The target is an archaeal winged helix-turn-helix protein.

Target sequence: MPIRKNTLGKDLEVALQVFDSRKKGEEVYFSKLVKILDGRISRNRISQALDRLFDDGILTAEFKKINNKWARVYTVAGEAEVLLEDIYNQVSKD

Starting nanobody, numbered sequentially along the chain: QVQLVESGGGLVQAGGSLRLSCGASGTGFNIYFTGWYRQASGKQRELVASIFSSGSTFYADSVKGRFTISRDNAKNTVYLQMNSLKPEDTAVYYCKAAIRRGKPSSLYWGQGTQVTVSS

The predicted pose of the binder on its target:
């Protein structure tokens, strides 16, 4: 069993979801990710993935007012965007 | 200025192995992820494998189980161990790294190293 694949599974899926949603012009915050990934990645695992991705510099975050509430909005760090786009294109192939 | 240097390419028979290295010159920076790409003649460049600073990795389906990416933090070097090589793996291999020296970070490419797998 390749050890490397297990270390990126859920984190990679969360990162790609942030990338995909931002590519579509959508704001990405925690509760939205929980809703989008319902049935695939648990709330707790999403929170852990976001923390690791932020600590690694893959994601950045800022506070914005969404629907009259303050939310932490995630985006892909500029330099990480190129790498995630490459991965995204690979996994989108048939 | 940081420079990336690939090494380890060459000619090898099918079924053989090669280990590519991507070293970053200089000090005072942090590499937080590195990707290996390859480009065969007449084809588009494709991502082969990547490694984040946390040790998390990604592999293209065409190389899973045969290639292993790893990082030596002390040497600021990323390796691509290529086993069970096939003629289809013949390409120029490039490394690309995101390097943080503060904010913002920058992307750097190496110049490439040729890998040729004979049948």
């Amino acid at each position: 069993m390749p050890i490397r694949k297990n270390t990126l599974g859920k984190d990679l899926e969360v990162a790609l979801q942030v990338f995909d949603s931002r590519k579509k012009g959508e704001e990405v915050y925690f509760s939205k990710l929980v809703k989008i990934l319902d049935g695939r990645i648990s709330r707790n695992r999403i929170s852990q993935a976001l923390d690791r991705l932020f600590d690694d510099g893959i994601l950045t975050a800022e506070f914005k007012k969404i629907n009259n509430k303050w939310a932490r909005v995630y985006t892909v760090a500029g330099e990480a965007e190129v790498l995630l786009e490459d991965i995204y294109n690979q996994v989108s192939k048939d | 200025q940081v420079q990336l240097v690939e090494s380890g390419g060459g000619l090898v028979q099918a079924g053989g192995s090669l280990r590519l290295s991507c070293g970053a010159s200089g000090t005072g920076f942090n590499i937080y992820f590195t990707g290996w790409y390859r480009q065969a003649s007449g084809k588009q460049r494709e991502l082969v494998a990547s490694i984040f600073s946390s040790g998390s990795t990604f592999y293209a389906d065409s190389v899973k189980g045969r290639f292993t990416i790893s990082r030596d933090n002390a040497k600021n070097t990323v390796y691509l161990q290529m086993n069970s090589l096939k003629p289809e793996d013949t390409a120029v291999y490039y490394c690309k790294a995101a390097i943080r020296r503060g904010k913002p970070s920058s992307l750097y490419w190496g110049q490439g190293t040729q890998v040729t797998v004979s049948s």

All structures here are predicted, and the binding outcomes are computed from them rather than measured.

The first candidate pairs F33L in CDR1 with A98F in CDR3 and is predicted to bind better than the starting nanobody. F33 lay against target I58, E79, A80 and L83, while A98 only grazed E79. The pose shifts: L33 settles on target L83 and L84, and F98 covers G57, I58, E79 and A80. The new ring appears to take over the largely nonpolar patch the old one leaves, though neither mutation can be credited alone. Both enter the running best.

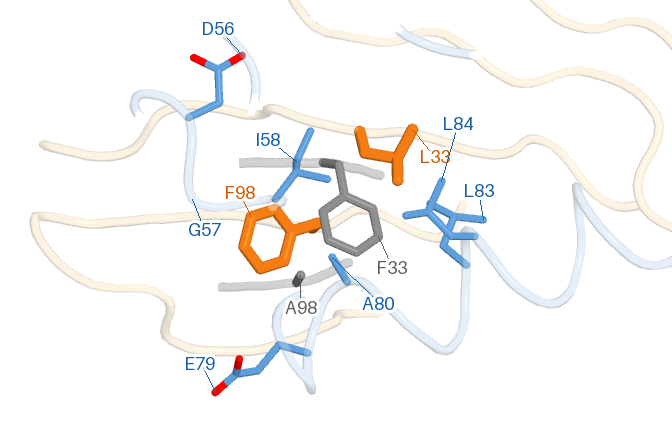
F33L and A98F near target I58, E79, A80, L83 and L84, with old side chains gray, new ones orange and target residues blue. Only one of the repeated predictions is pictured each time, with dashes for its possible hydrogen bonds; the text goes by what most predictions agree on, which may be fewer bonds.

Y32L in CDR1 with T57P in CDR2 is classed as affinity-enhancing in the prediction. L32 rests against target D56 as the tyrosine did, and P57 brushes target T7, G9 and L12 where threonine brushed only L12. Proline may stiffen the loop, but these small contact changes do not explain the gain. Both mutations are kept.

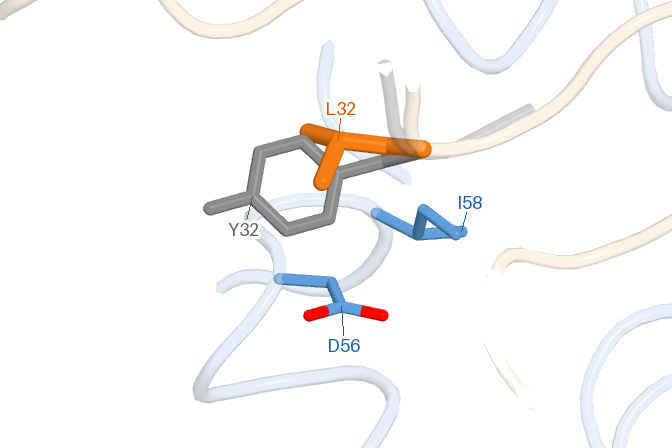
Y32L beside target D56 and I58.

Carrying S50K in CDR2, the modelled complex appears far less stable than the running best. S50 sits against target I87, and with lysine the binder has no reliable placement. A long, charged side chain probably cannot fit against this hydrophobic helix face.

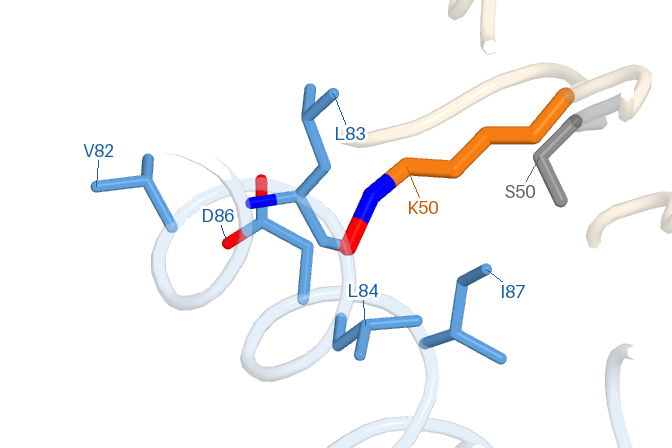
S50K with target L83, L84, D86 and I87.

Applied to the running best, F58I in CDR2 is predicted to disfavor binding. F58 spans target L12, I87, Q90 and V91, whereas isoleucine reaches only L8 and V91. Nearby, binder A60 loses target Q90 and binder D61 loses target D94. The broad ring seems to bridge these helices better than an aliphatic side chain does.

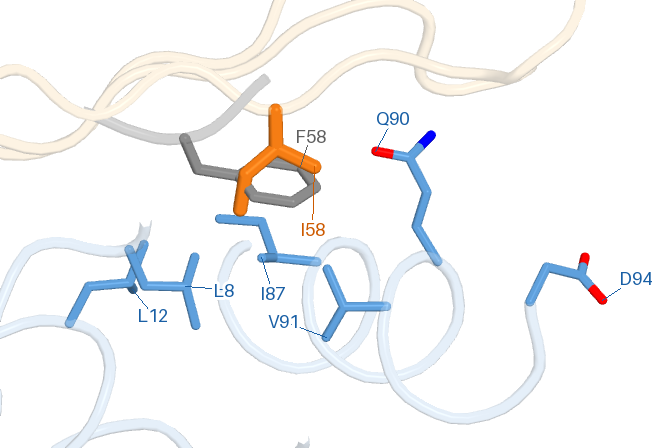
F58I among target L8, L12, I87, Q90 and V91.

With F52L in CDR2, predicted affinity rises sharply. The leucine keeps the ring's contacts with target L12, L53 and I58 and trades A15 for D11. Binder S56 now meets target D11 and hydrogen-bonds to the backbone of D11 and L12. A smaller hydrophobic side chain probably lets the loop settle close enough to form these bonds. F52L joins the running best.

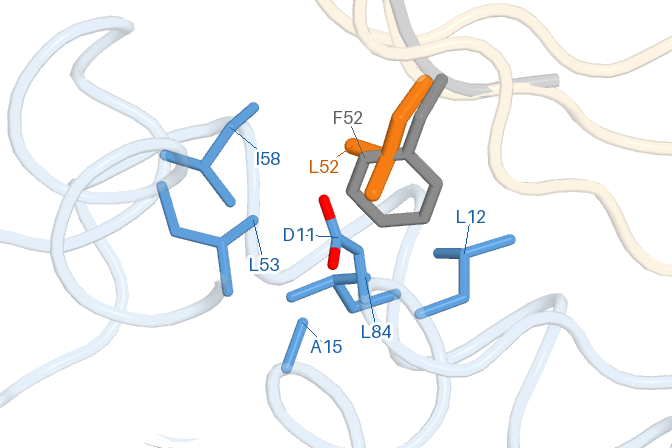
F52L with target D11, L12, A15, L53 and I58.

Against the running best, L33T in CDR1 with F58G in CDR2 is expected to leave a much poorer binder. L33 covered target L83 and L84, and F58 covered L8, I87, Q90 and V91. With both replaced, no convincing bound arrangement emerges. Stripping two hydrophobic contacts at once is the likely cause, though their shares are unknown.

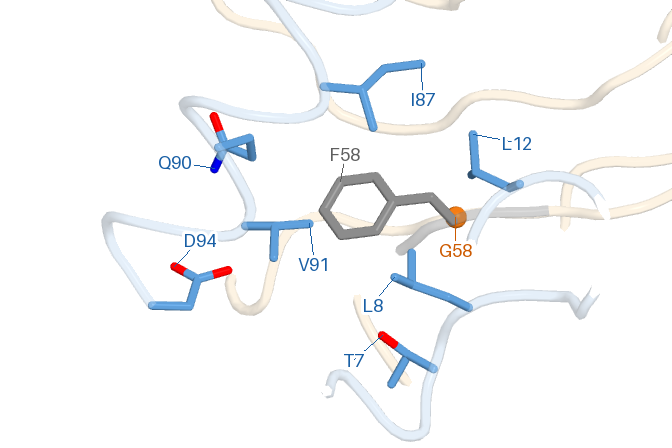
F58G with target L8, I87, Q90 and V91.

S50K together with F98K in CDR3 is predicted to be strongly affinity-reducing. Charges replace the serine beside target I87 and the ring over target I58, E79 and A80, and the binder again cannot be placed with confidence. S50K did this alone earlier, so the candidate says little about lysine at 98.

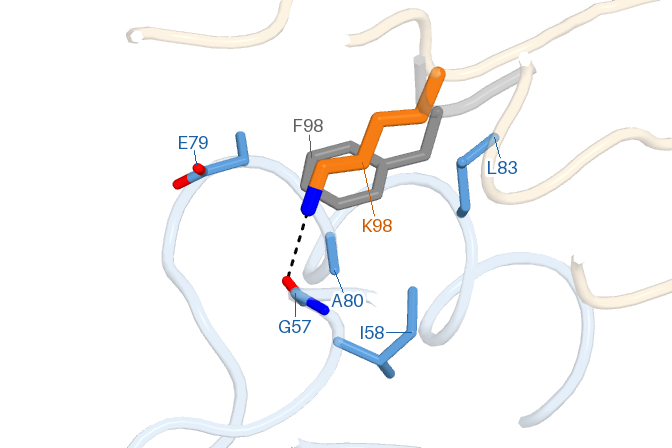
F98K near target I58, E79 and A80.

With F98A and S106N, both in CDR3, the computed complex looks less stable than the running best. Alanine gives up target I58 and only skims E79, A80 and L83. S106 had a faint contact with target E79, and asparagine holds no consistent one. Binder L32 also leaves target D56. This candidate cannot separate the two mutations' effects.

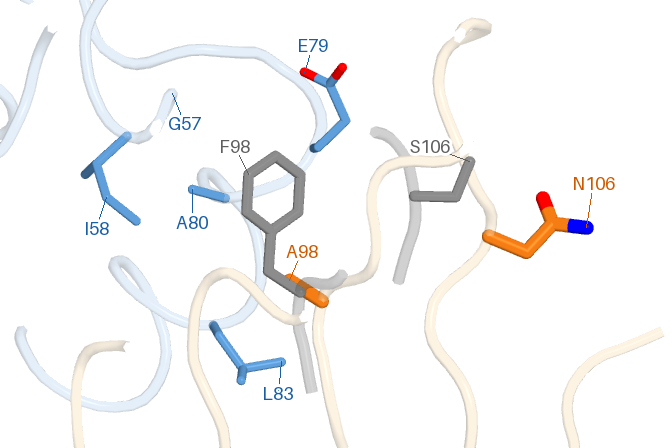
F98A and S106N near target I58, E79, A80 and L83.

L32V in CDR1 plus S50T in CDR2 works against binding in the model. V32 keeps target D56 and adds I58, while T50 stays on target I87. The contacts do not account for the loss, although both new side chains branch next to the backbone and may fit less comfortably.

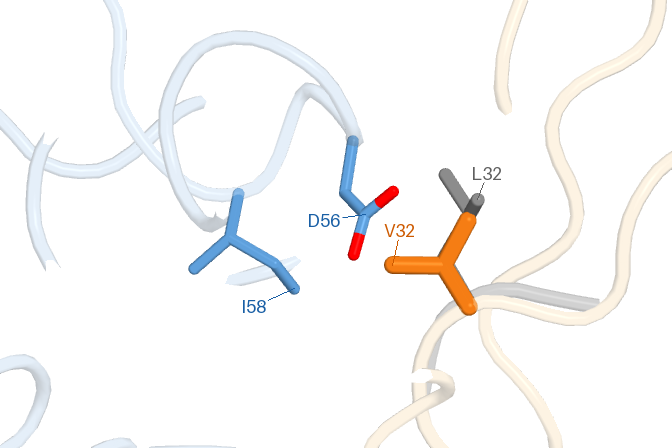
L32V beside target D56 and I58.

For S56Y in CDR2 with L107N in CDR3, predicted affinity falls steeply. Tyrosine lies against target G9 and D11 but loses serine's backbone hydrogen bonds, and binder L52 slips off target L53 and I58. N107 hydrogen-bonds to the backbone of target E79 but abandons leucine's contacts with V82 and L83. Either the bulk at 56 or the polarity at 107 could be responsible.

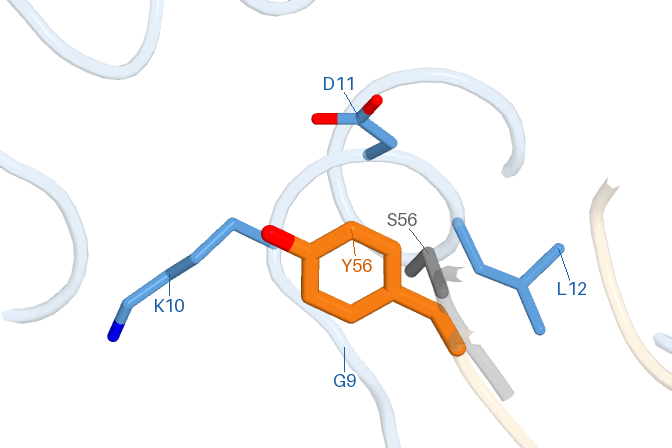
S56Y with target G9, K10, D11 and L12.

L52Y with S56Y, both in CDR2, is predicted to give a far poorer binder than the running best. Y52 retains target D11, L53 and I58, swaps L12 for L8 and hydrogen-bonds to D56. Y56 moves to target N6 and G9, losing the bonds to D11 and L12. Binder S53 and P57 also lose their hydrogen bonds to target D56 and G9, respectively. Two large rings probably crowd the loop out of position.

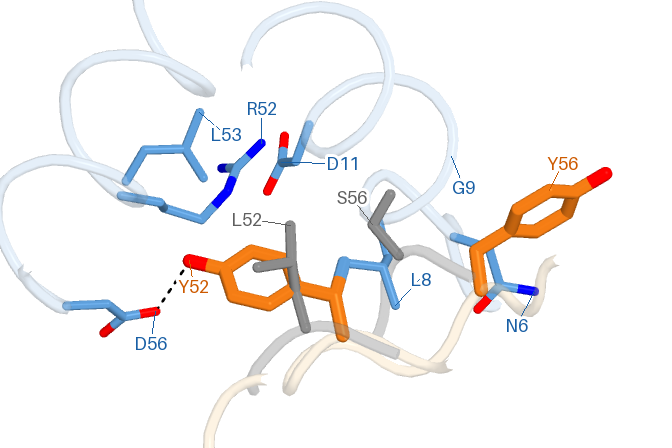
L52Y and S56Y among target N6, L8, G9, D11, L53 and D56.

The prediction for L33G in CDR1 with L107I in CDR3 is strongly affinity-reducing. Glycine loses target L84 and scarcely reaches L83. I107 keeps only target V82, losing L83 and both the contact and the hydrogen bond with E79. Both leucines leaned on target L83, so uncovering it plausibly contributes to the drop.

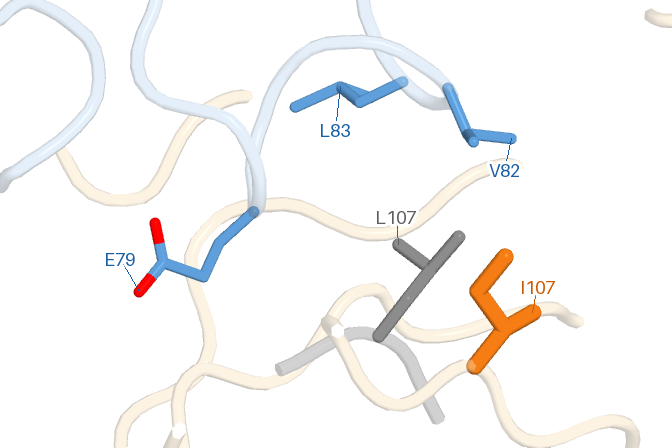
L107I beside target E79, V82 and L83.

Carrying F98A alone, the modelled complex appears about as stable as the running best. Of the ring's partners, alanine retains only target A80, but binder L32 picks up target G57 and I58, and binder L33 adds target I87. CDR1 seems able to compensate, which suggests that the earlier loss with F98A and S106N came from the asparagine or the combination. The running best keeps F98.

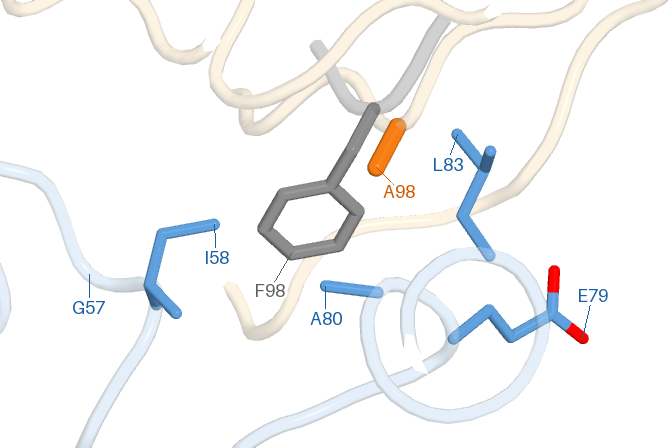
F98A with target G57, I58, E79, A80 and L83.

Applied to the running best, P57I in CDR2 is predicted to be roughly binding-neutral. Both residues make the same backbone-to-backbone hydrogen bond with target G9, which may be why the side chain matters little here. P57 stays.

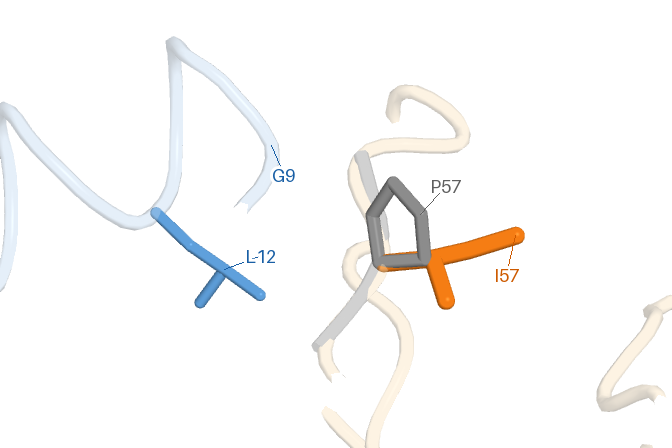
P57I near target G9 and L12.

The F58L variant's computed affinity decreases. In this CDR2 position, leucine retains all four of the ring's partners, target L8, I87, Q90 and V91, and adds K5. Lost contacts therefore do not explain the result. Taken with F58I, it suggests that a flat aromatic ring fills the site better.

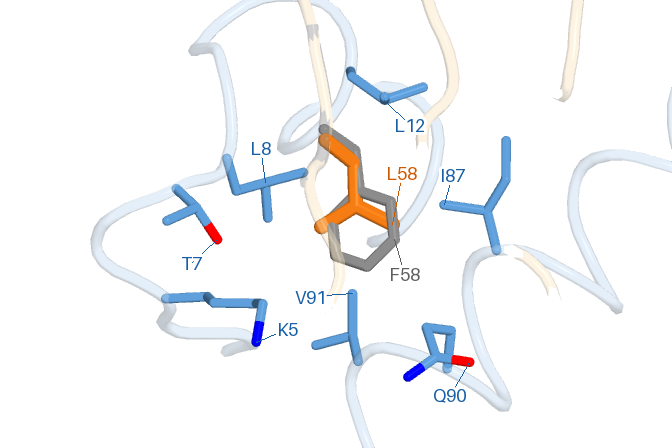
F58L among target K5, L8, I87, Q90 and V91.

Against the running best, L52F in CDR2 with S106G in CDR3 is predicted to leave a much weaker binder. The restored ring keeps leucine's partners and regains target A15, but binder S56 loses its hydrogen bonds to target D11 and L12. Glycine at 106 grazes target E79 just as serine did. This mirrors the gain from F52L alone, so position 52 is the likelier cause.

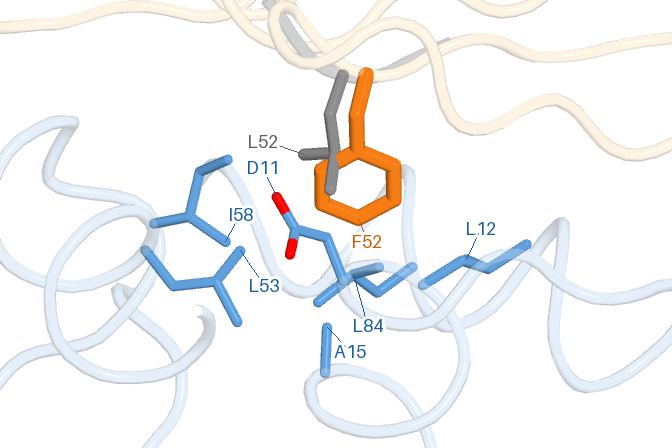
L52F with target D11, L12, A15, L53 and I58.

The best design overall carries Y32L, F33L, F52L, T57P and A98F. It is predicted to bind far better than the starting nanobody, with a confidently modelled interface.

Final sequence: QVQLVESGGGLVQAGGSLRLSCGASGTGFNILLTGWYRQASGKQRELVASILSSGSPFYADSVKGRFTISRDNAKNTVYLQMNSLKPEDTAVYYCKAFIRRGKPSSLYWGQGTQVTVSS

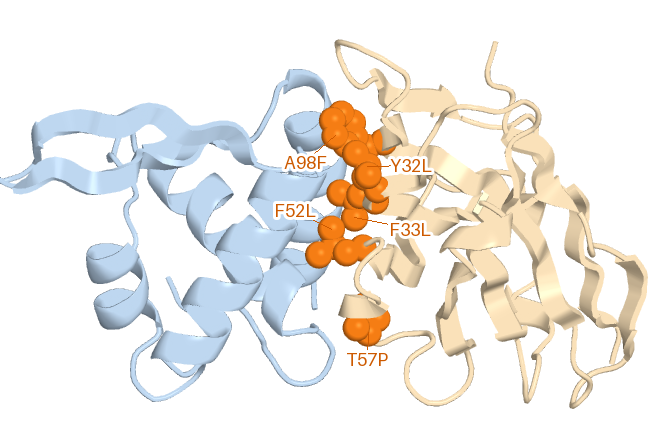
The final complex, with the target pale blue, the binder pale orange and the side chains that differ from the start as orange spheres.

Against this target, the predictions favor closely fitted hydrophobic side chains along the helix running from target E79 to V91: leucines at binder 33 and 107 around target L83, a small serine at 50 beside target I87, and phenylalanine at 58 across target I87, Q90 and V91. Binder Y37 and K96 supply a hydrogen bond and a salt bridge to target D86, though neither was varied. The clearest single gain comes from leucine at 52, against target L12, L53 and I58, which appears to let a small polar S56 bond to the target backbone at D11 and L12. Binder positions 57 and 98 are more forgiving, accepting isoleucine and alanine respectively.

The predictions argue against lysine at 50, aromatic rings at 52 and aliphatic replacements at 58. Tyrosine at 56, smaller residues at 33 and substitutes for leucine at 107 also look unfavorable, but were tested only alongside other mutations.